Substitutions in a nanobody modelled against a Propionibacteriales NUDIX hydrolase

The site considered here, on a NUDIX hydrolase from Propionibacteriales, mixes acidic side chains with small nonpolar patches across a helix, a strand and adjoining loops. A binder must cover the nonpolar surface without stranding carboxylates away from water or a partner. All structures and binding effects described below are computed, not measured.

Target sequence: MVTWDMFGGGESVGVLALTPERRVVCVRQFRPGPDRVVLNIPGGFVEPGETPEQAGVRELTEETGYVSDDLTHVATAMSASSTSRRHVVIARDAQPLGSQRLDEYEDCEPVVLDVAEVRAELRAGRMTGNELVYLALDHAHLL

Starting nanobody (VHH): QVQLQESGGGLVQAGGSLRLSCAASGNLSRFFVLGWYRQAPGKEREFVAAIITDGLTEYADSVKGRFTISRDNAKNTVYLQMNSLKPEDTAVYYCASIARGYWGQGTQVTVSS

Here is the predicted structure of the unmutated complex.
């Protein structure tokens, strides 16, 4: 007999981070090969003992150098075939620390886009994690 | 409103150590992020260190390995342990809540040769 704990999926978070001007803080990743640009919202695994909001602000800061102290866990998506939980967090009034770039950013680059630009990237199929991004935009009333 | 009170500045010889404290009070959020910035005379204010969540820290390259930021959540206080101080570390050090836009009054650190 196998329990859910034995098949257990991780928990992850995606963060729709909005500046005071209501622009979206995204992560652009450059991969080998032509036109290998991948756009996503900040995110990653939820570590033991973290809430989705705690993981959200950590991943936002690690990947982009932006901080927020106004984060709300608005939704969780699950796969029908997995116990994996994908949390959606909205971070408001996101602001940069003003620090230098971290070495761990070498494969990715923060970029701030208008909501219209994000929606265009989603429609063009150039944004990964699109399910979570659409869900976040819906909860933020930006669709 | 958030109030930030720095303490611990002073005069120290090069190679010495100093510990700054920043006590935060007022309407603090659960995800309250505090950082240290510094400004030398005639220079722009620059980032020094911040502590975000669960001990996640960020440092300016110029202080990595010498400065350590820490937080005591029970006291709502953030500390900056400054070791191996150099004359170029001389500045007014400010505690800040960048996401909230609040700044302390600053505390002077002077490192003599």
């Amino acid at each position: 007999m196998v329990t859910w704990d034995m098949f257990g999926g991780g928990e992850s978070v995606g963060v729709l981070a909005l500046t005071p001007e209501r622009r979206v803080v995204c992560v652009r990743q450059f991969r080998p090969g032509p036109d290998r640009v991948v756009l996503n919202i900040p995110g990653g695994f939820v570590e033991p003992g973290e809430t989705p909001e705690q993981a959200g602000v950590r991943e936002l800061t690690e990947e982009t150098g932006y901080v927020s102290d106004d984060l709300t866990h608005v939704a969780t998506a699950m796969s029908a075939s997995s116990t994996s939980r994908r949390h959606v967090v909205i971070a408001r009034d996101a602001q940069p620390l003003g620090s230098q770039r971290l070495d761990e950013y070498e494969d990715c680059e923060p970029v701030v886009l208008d909501v219209a630009e994000v929606r265009a990237e989603l429609r063009a199929g150039r944004m990964t994690g699109n399910e979570l991004v659409y869900l976040a935009l819906d909860h933020a009333h930006l669709l | 409103q958030v109030q930030l009170q720095e303490s611990g500045g002073g005069l120290v010889q090069a190679g010495g150590s100093l510990r700054l404290s920043c006590a935060a009070s007022g309407n603090l959020s659960r995800f309250f992020v505090l950082g240290w910035y510094r400004q030398a005379p005639g220079k722009e204010r620059e980032f020094v260190a911040a502590i975000i969540t669960d001990g996640l820290t960020e440092y300016a390259d110029s202080v990595k390995g010498r400065f350590t930021i820490s937080r005591d959540n029970a006291k709502n206080t953030v500390y900056l342990q400054m070791n191996s101080l150099k004359p170029e570390d001389t500045a007014v050090y400010y505690c800040a809540s960048i996401a909230r836009g609040y700044w302390g009054q600053g505390t002077q650190v002077t490192v003599s040769s």

Residues are numbered sequentially along each chain, not by an antibody scheme. In the starting model, binder Phe31 (CDR1) lies against target Glu53, Gln54, Asp69 and Leu71, while binder Ser29 and Arg100 (CDR3) make polar contacts with Asp69. Ile52 and Leu56 of CDR2 meet the target helix, and the binder's Tyr37, Phe47 and Glu58 meet target Leu97. Each design is compared with the template, the best sequence up to that point.

(1) When F31L/A50K is introduced into the template, predicted binding is greatly weakened. The variant cannot be placed reliably on the target. It gives up the Phe31 ring and puts a long, charged side chain at CDR2 position 50, beside nonpolar target Leu97. Either change could be responsible.

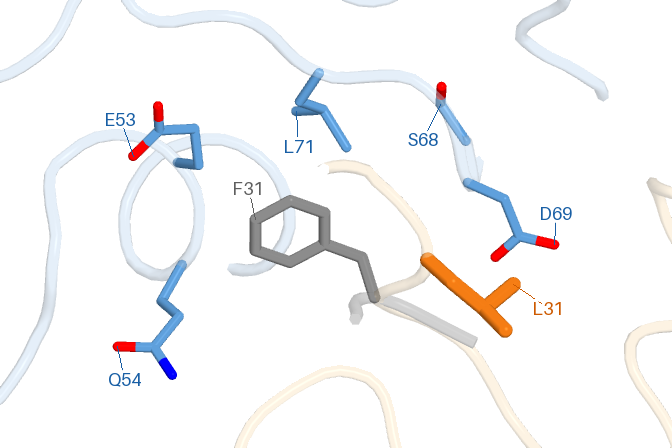
F31L near target Glu53, Gln54, Asp69 and Leu71, with the old side chain gray, the new one orange and target residues blue. Dashes in these pictures mark polar contacts in a single prediction; a bond that most other predictions lack is treated as absent in the text.

(2) Variant I52T/R100Y shows a large loss in predicted affinity. No dependable binding geometry emerges. Threonine offers less hydrocarbon than Ile52 for target Val57 and Thr61, and tyrosine cannot reproduce the Arg100 salt bridge to target Asp69.

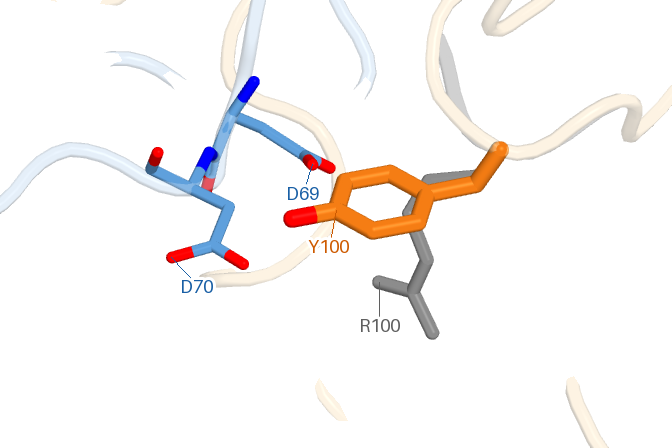
R100Y near target Asp69 and Asp70, with the variant laid onto the earlier pose.

(3) The binder carrying V33L/I98Q is predicted to underperform the template by a wide margin. Val33 (CDR1) only grazes target Val67 and Ser68, as Ile98 (CDR3) does Gln95 and Pro96. These marginal contacts do not explain why the variant lacks a well-defined placement.

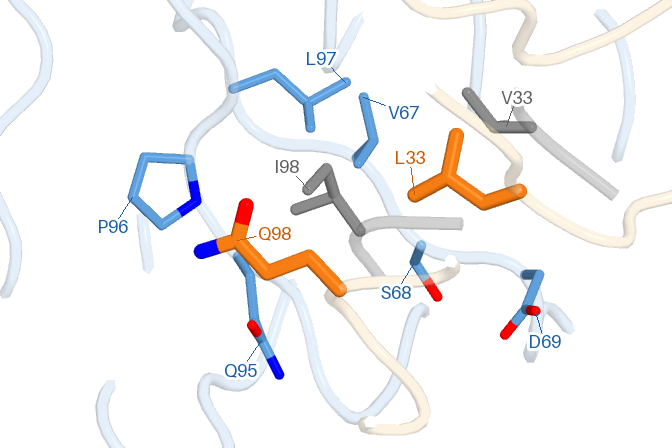
V33L/I98Q near target Val67, Ser68, Gln95 and Pro96.

(4) For A99V, computed affinity is higher than the template's. In CDR3, Ala99 rests against target Ser68, whereas valine reaches Val67 and Asp69 and forms a backbone hydrogen bond to Gln95. The branched side chain probably fills this loop surface better, outweighing the loss of the binder Ser29 hydrogen bond to the Asp69 backbone. A99V is carried forward.

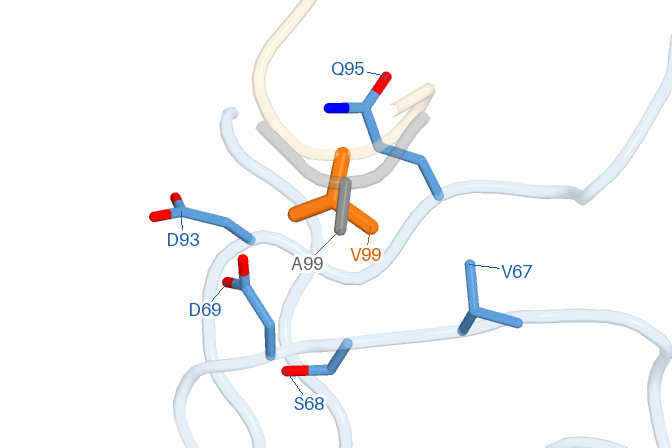
A99V among target Val67, Ser68, Asp69 and Gln95.

(5) With S29N/F32Y/L56S on the binder, modelled affinity decreases sharply. The complex is too uncertain to assign new contacts. In the template, Ser29 and Phe32 only brush target Asp69, while Leu56 lies along Arg58 and Glu62. Losing that leucine's packing is a plausible cause, although it is not isolated.

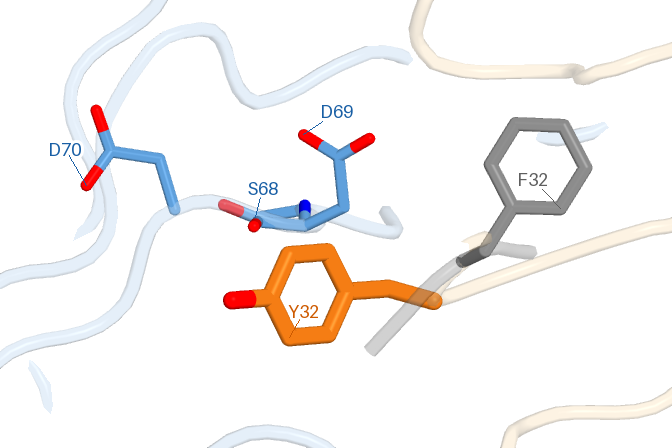
F32Y near target Ser68, Asp69 and Asp70, with the variant laid onto the earlier pose.

(6) Introducing R30S/T57E improves predicted binding. Arg30 (CDR1) skims target Glu53, and neither new residue keeps a steady target contact, so the benefit appears indirect. Elsewhere, binder Val33 gains a backbone hydrogen bond to Asp69 and binder Thr53 meets Val57, while Arg100 retains its salt bridge with less packing. Both substitutions join the template.

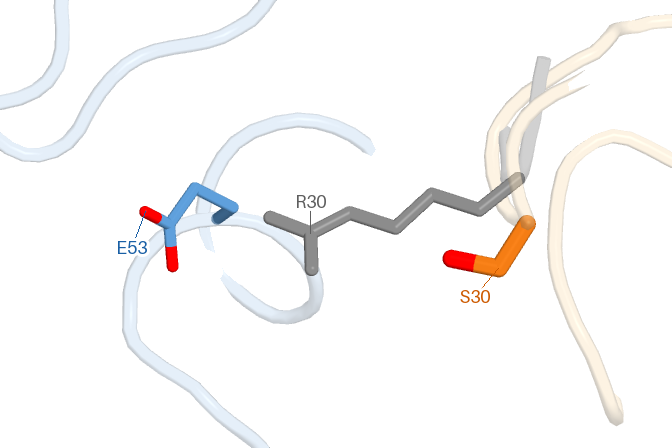
R30S near target Glu53.

(7) Variant F31W/I52E suffers a large loss in computed affinity. No reliable complex is obtained. Tryptophan may be awkward in the space Phe31 occupies between the target's helix and Leu71, and glutamate brings a charge to where Ile52 covers target Val57, Thr61 and Val67. Both replacements of Ile52 are more polar and accompany losses, though neither occurs alone.

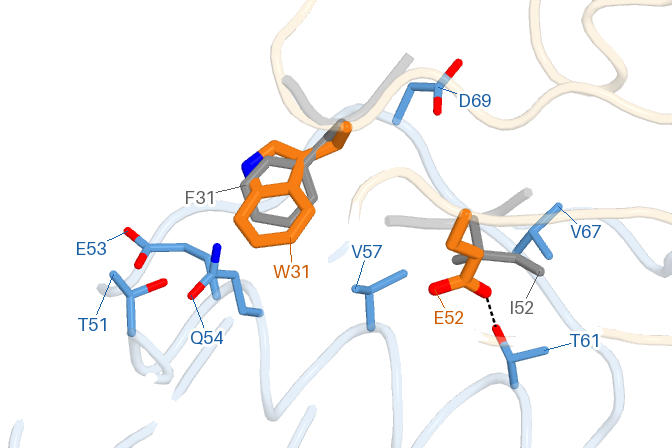
F31W/I52E near target Glu53, Gln54, Val57, Thr61 and Val67.

(8) The binder carrying F31R/V33L falls far below the template in predicted binding. Its position on the target is unresolved. Arginine removes the aromatic packing of Phe31. Leucine may crowd the spot where Val33 now touches target Val67 and bonds through its backbone to Asp69, which would also fit design 3.

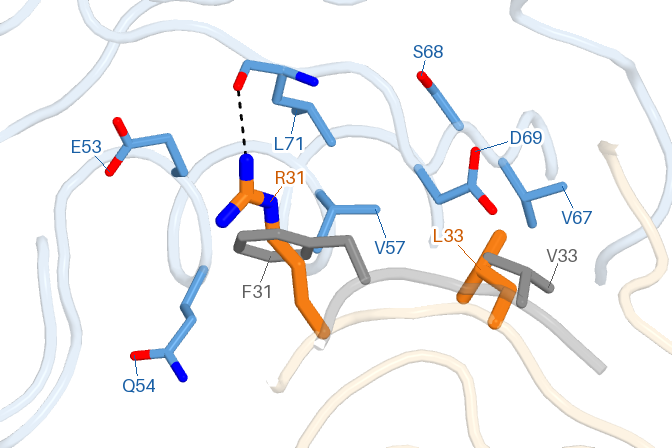
F31R/V33L near target Gln54, Val57, Val67, Asp69 and Leu71.

(9) For F31R/G55R/R100K, predicted affinity is higher. Arg31 abandons the broad contacts of Phe31 and only grazes target Asp69, and binder Thr53 slips off Val57. In CDR2, Arg55 reaches the backbone of target Gly49, forming a hydrogen bond where glycine had no steady contact. Lys100 preserves the Asp69 salt bridge. Credit cannot be divided, but Phe31 is evidently dispensable here, which casts more suspicion on V33L in design 8. All three substitutions are retained.

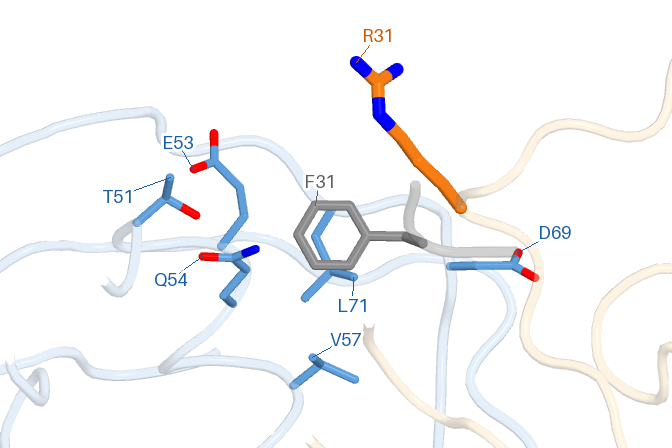
F31R near target Glu53, Gln54, Val57, Asp69 and Leu71.

(10) With L56V on the binder, computed affinity decreases. Both side chains lie against target Arg58, so the contact partner does not explain the difference. The shorter valine may cover less of the arginine's aliphatic stem. Leu56 stays.

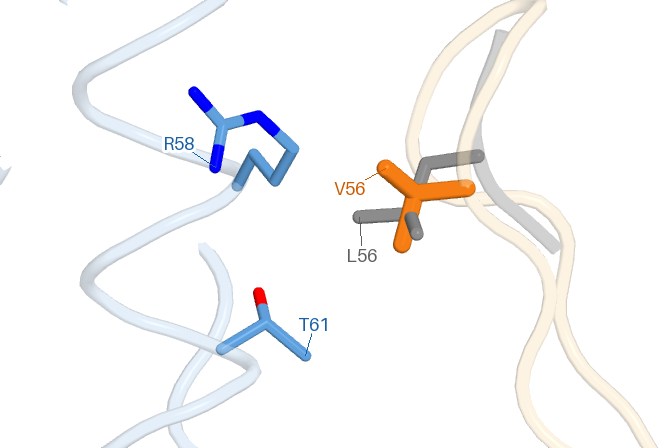
L56V beside target Arg58 and Thr61.

(11) When T53E/I98L is introduced, predicted binding is much weaker. The binder's new Glu53 contacts target Gln54 and Val57, and Leu98 keeps the contact with Leu97. Binder Arg31 gains a hydrogen bond to the Leu71 backbone and Arg55 pairs with Glu50, but Val33 loses its bond to Asp69. That loss, or a carboxylate pressed against an acidic helix, may outweigh the added contacts.

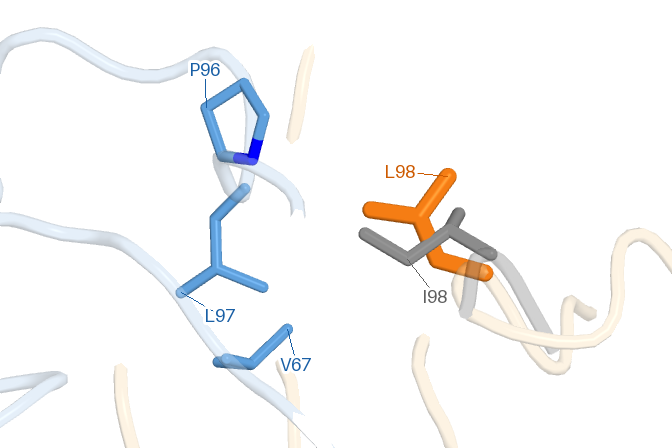
I98L beside target Val67, Pro96 and Leu97.

(12) Variant R31G/V99N shows a loss in modelled affinity. Position 31 remains marginal. Asn99 stays against target Val67, Ser68 and Asp69 and hydrogen-bonds to the backbones of Val67 and Asp93, yet binder Val33 again loses its bond to Asp69. The new bonds may not repay the cost of desolvating an amide, and glycine may loosen CDR1.

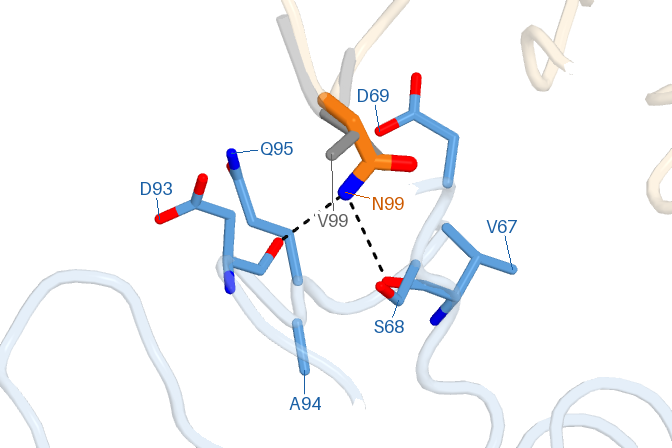
V99N among target Val67, Ser68, Asp69 and Asp93.

(13) The binder carrying I98P/V99L is predicted to underperform the template. Proline nearly loses the Ile98 contact with target Leu97, while Leu99 trades Asp93 for Gln95 and Leu97. Binder Tyr37 and Phe47 disengage from Leu97, and Ile52 from Val57. A reshaped CDR3 may unseat these contacts, at a cost that a new salt bridge from binder Arg55 to Glu47 does not offset.

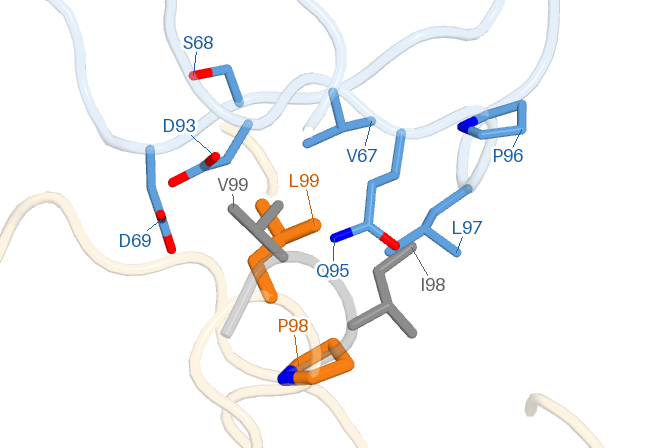
I98P/V99L near target Val67, Asp69, Gln95 and Leu97.

(14) For V33G/R55T/S97N, computed affinity is far lower. The binder shifts on the target. Gly33 keeps only a trace of the Val67 contact and loses the bond to Asp69, while Thr55 no longer reaches Gly49. CDR3 position 97 has no steady contact before or after. Removing two attachment points probably explains the loss.

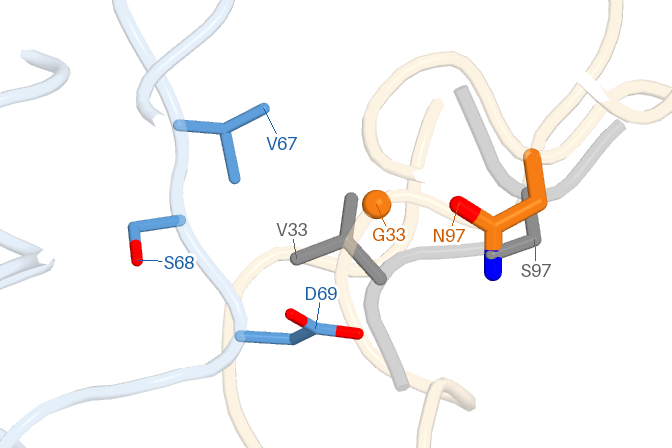
V33G/S97N near target Val67, Ser68 and Asp69.

(15) With A50N/L56D on the binder, predicted affinity decreases steeply. No trustworthy placement is found. Asparagine brings a polar group next to target Leu97. Aspartate might seem a partner for target Arg58, but it gives up leucine's nonpolar reach, as serine and valine do, and Glu62 is nearby.

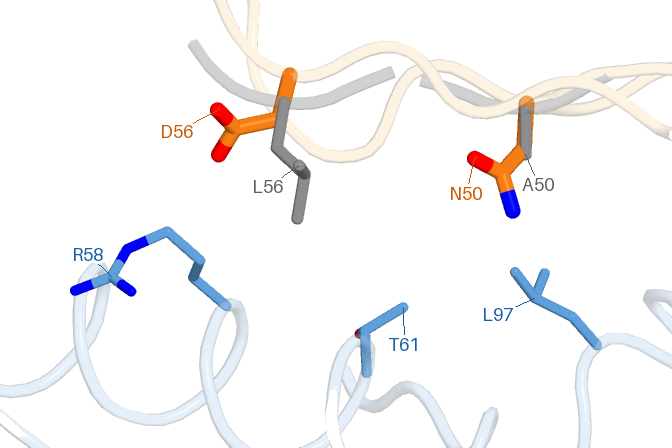
A50N/L56D near target Arg58, Thr61 and Leu97, with the variant laid onto the earlier pose.

(16) Introducing R31H/F32Y improves predicted binding. His31 stays peripheral, but Tyr32, unlike Phe32, lies against target Gln54, Val57, Asp69 and Leu71 and forms a backbone hydrogen bond to Asp69. It thus covers much of the surface that Phe31 once held. Binder Ala50 gains contact with Leu97, Thr53 with Gln54, and Arg55 pairs with Glu47, while Tyr37 loses its bond to Leu97 and Ile52 and Val99 lose some packing. F32Y also appears in design 5, so its value may depend on a vacated site or an intact Leu56. Both substitutions are kept.

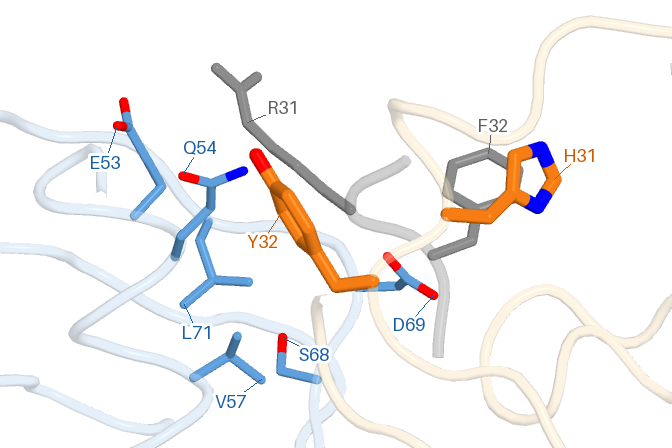
R31H/F32Y near target Gln54, Val57, Asp69 and Leu71, with the old binder laid onto the new pose.

Design 16 is the best overall. It carries R30S/F31H/F32Y/G55R/T57E/A99V/R100K relative to the start, has a confidently modelled interface, and is predicted to bind far better.

Final sequence: QVQLQESGGGLVQAGGSLRLSCAASGNLSSHYVLGWYRQAPGKEREFVAAIITDRLEEYADSVKGRFTISRDNAKNTVYLQMNSLKPEDTAVYYCASIVKGYWGQGTQVTVSS

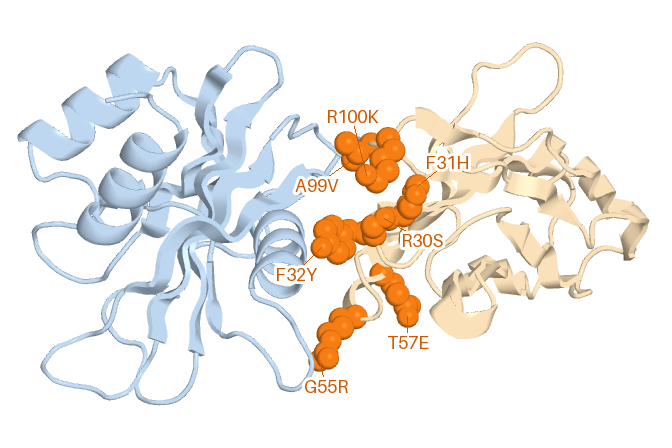
The final complex, with the target pale blue, the binder pale orange and side chains that differ from the start shown as orange spheres.

Against this target, the predictions favor nonpolar packing flanked by positive charge, although most preferences are inferred from combined substitutions. In CDR1, they favor an aromatic ring over target Gln54, Val57 and Leu71, supplied by Tyr32, and valine at position 33, with both backbones bonded to Asp69. In CDR2, Ile52 and Leu56 cover the target helix, and Arg55 reaches Glu47, Glu50 and the neighboring backbone. In CDR3, compact Val99 fits the loop from Val67 to Asp69, with a basic residue at position 100 beside Asp69. Binder Phe47, Ala50, Glu58 and Ile98 surround target Leu97.

The predictions disfavor polar replacements at binder positions 50 and 52, a shorter side chain at 56, an acid at 53, leucine or glycine at 33, and asparagine or leucine at 99. Added hydrogen bonds and salt bridges do not improve predicted binding in the designs that also lose the Val33 backbone bond or the packing around Leu97.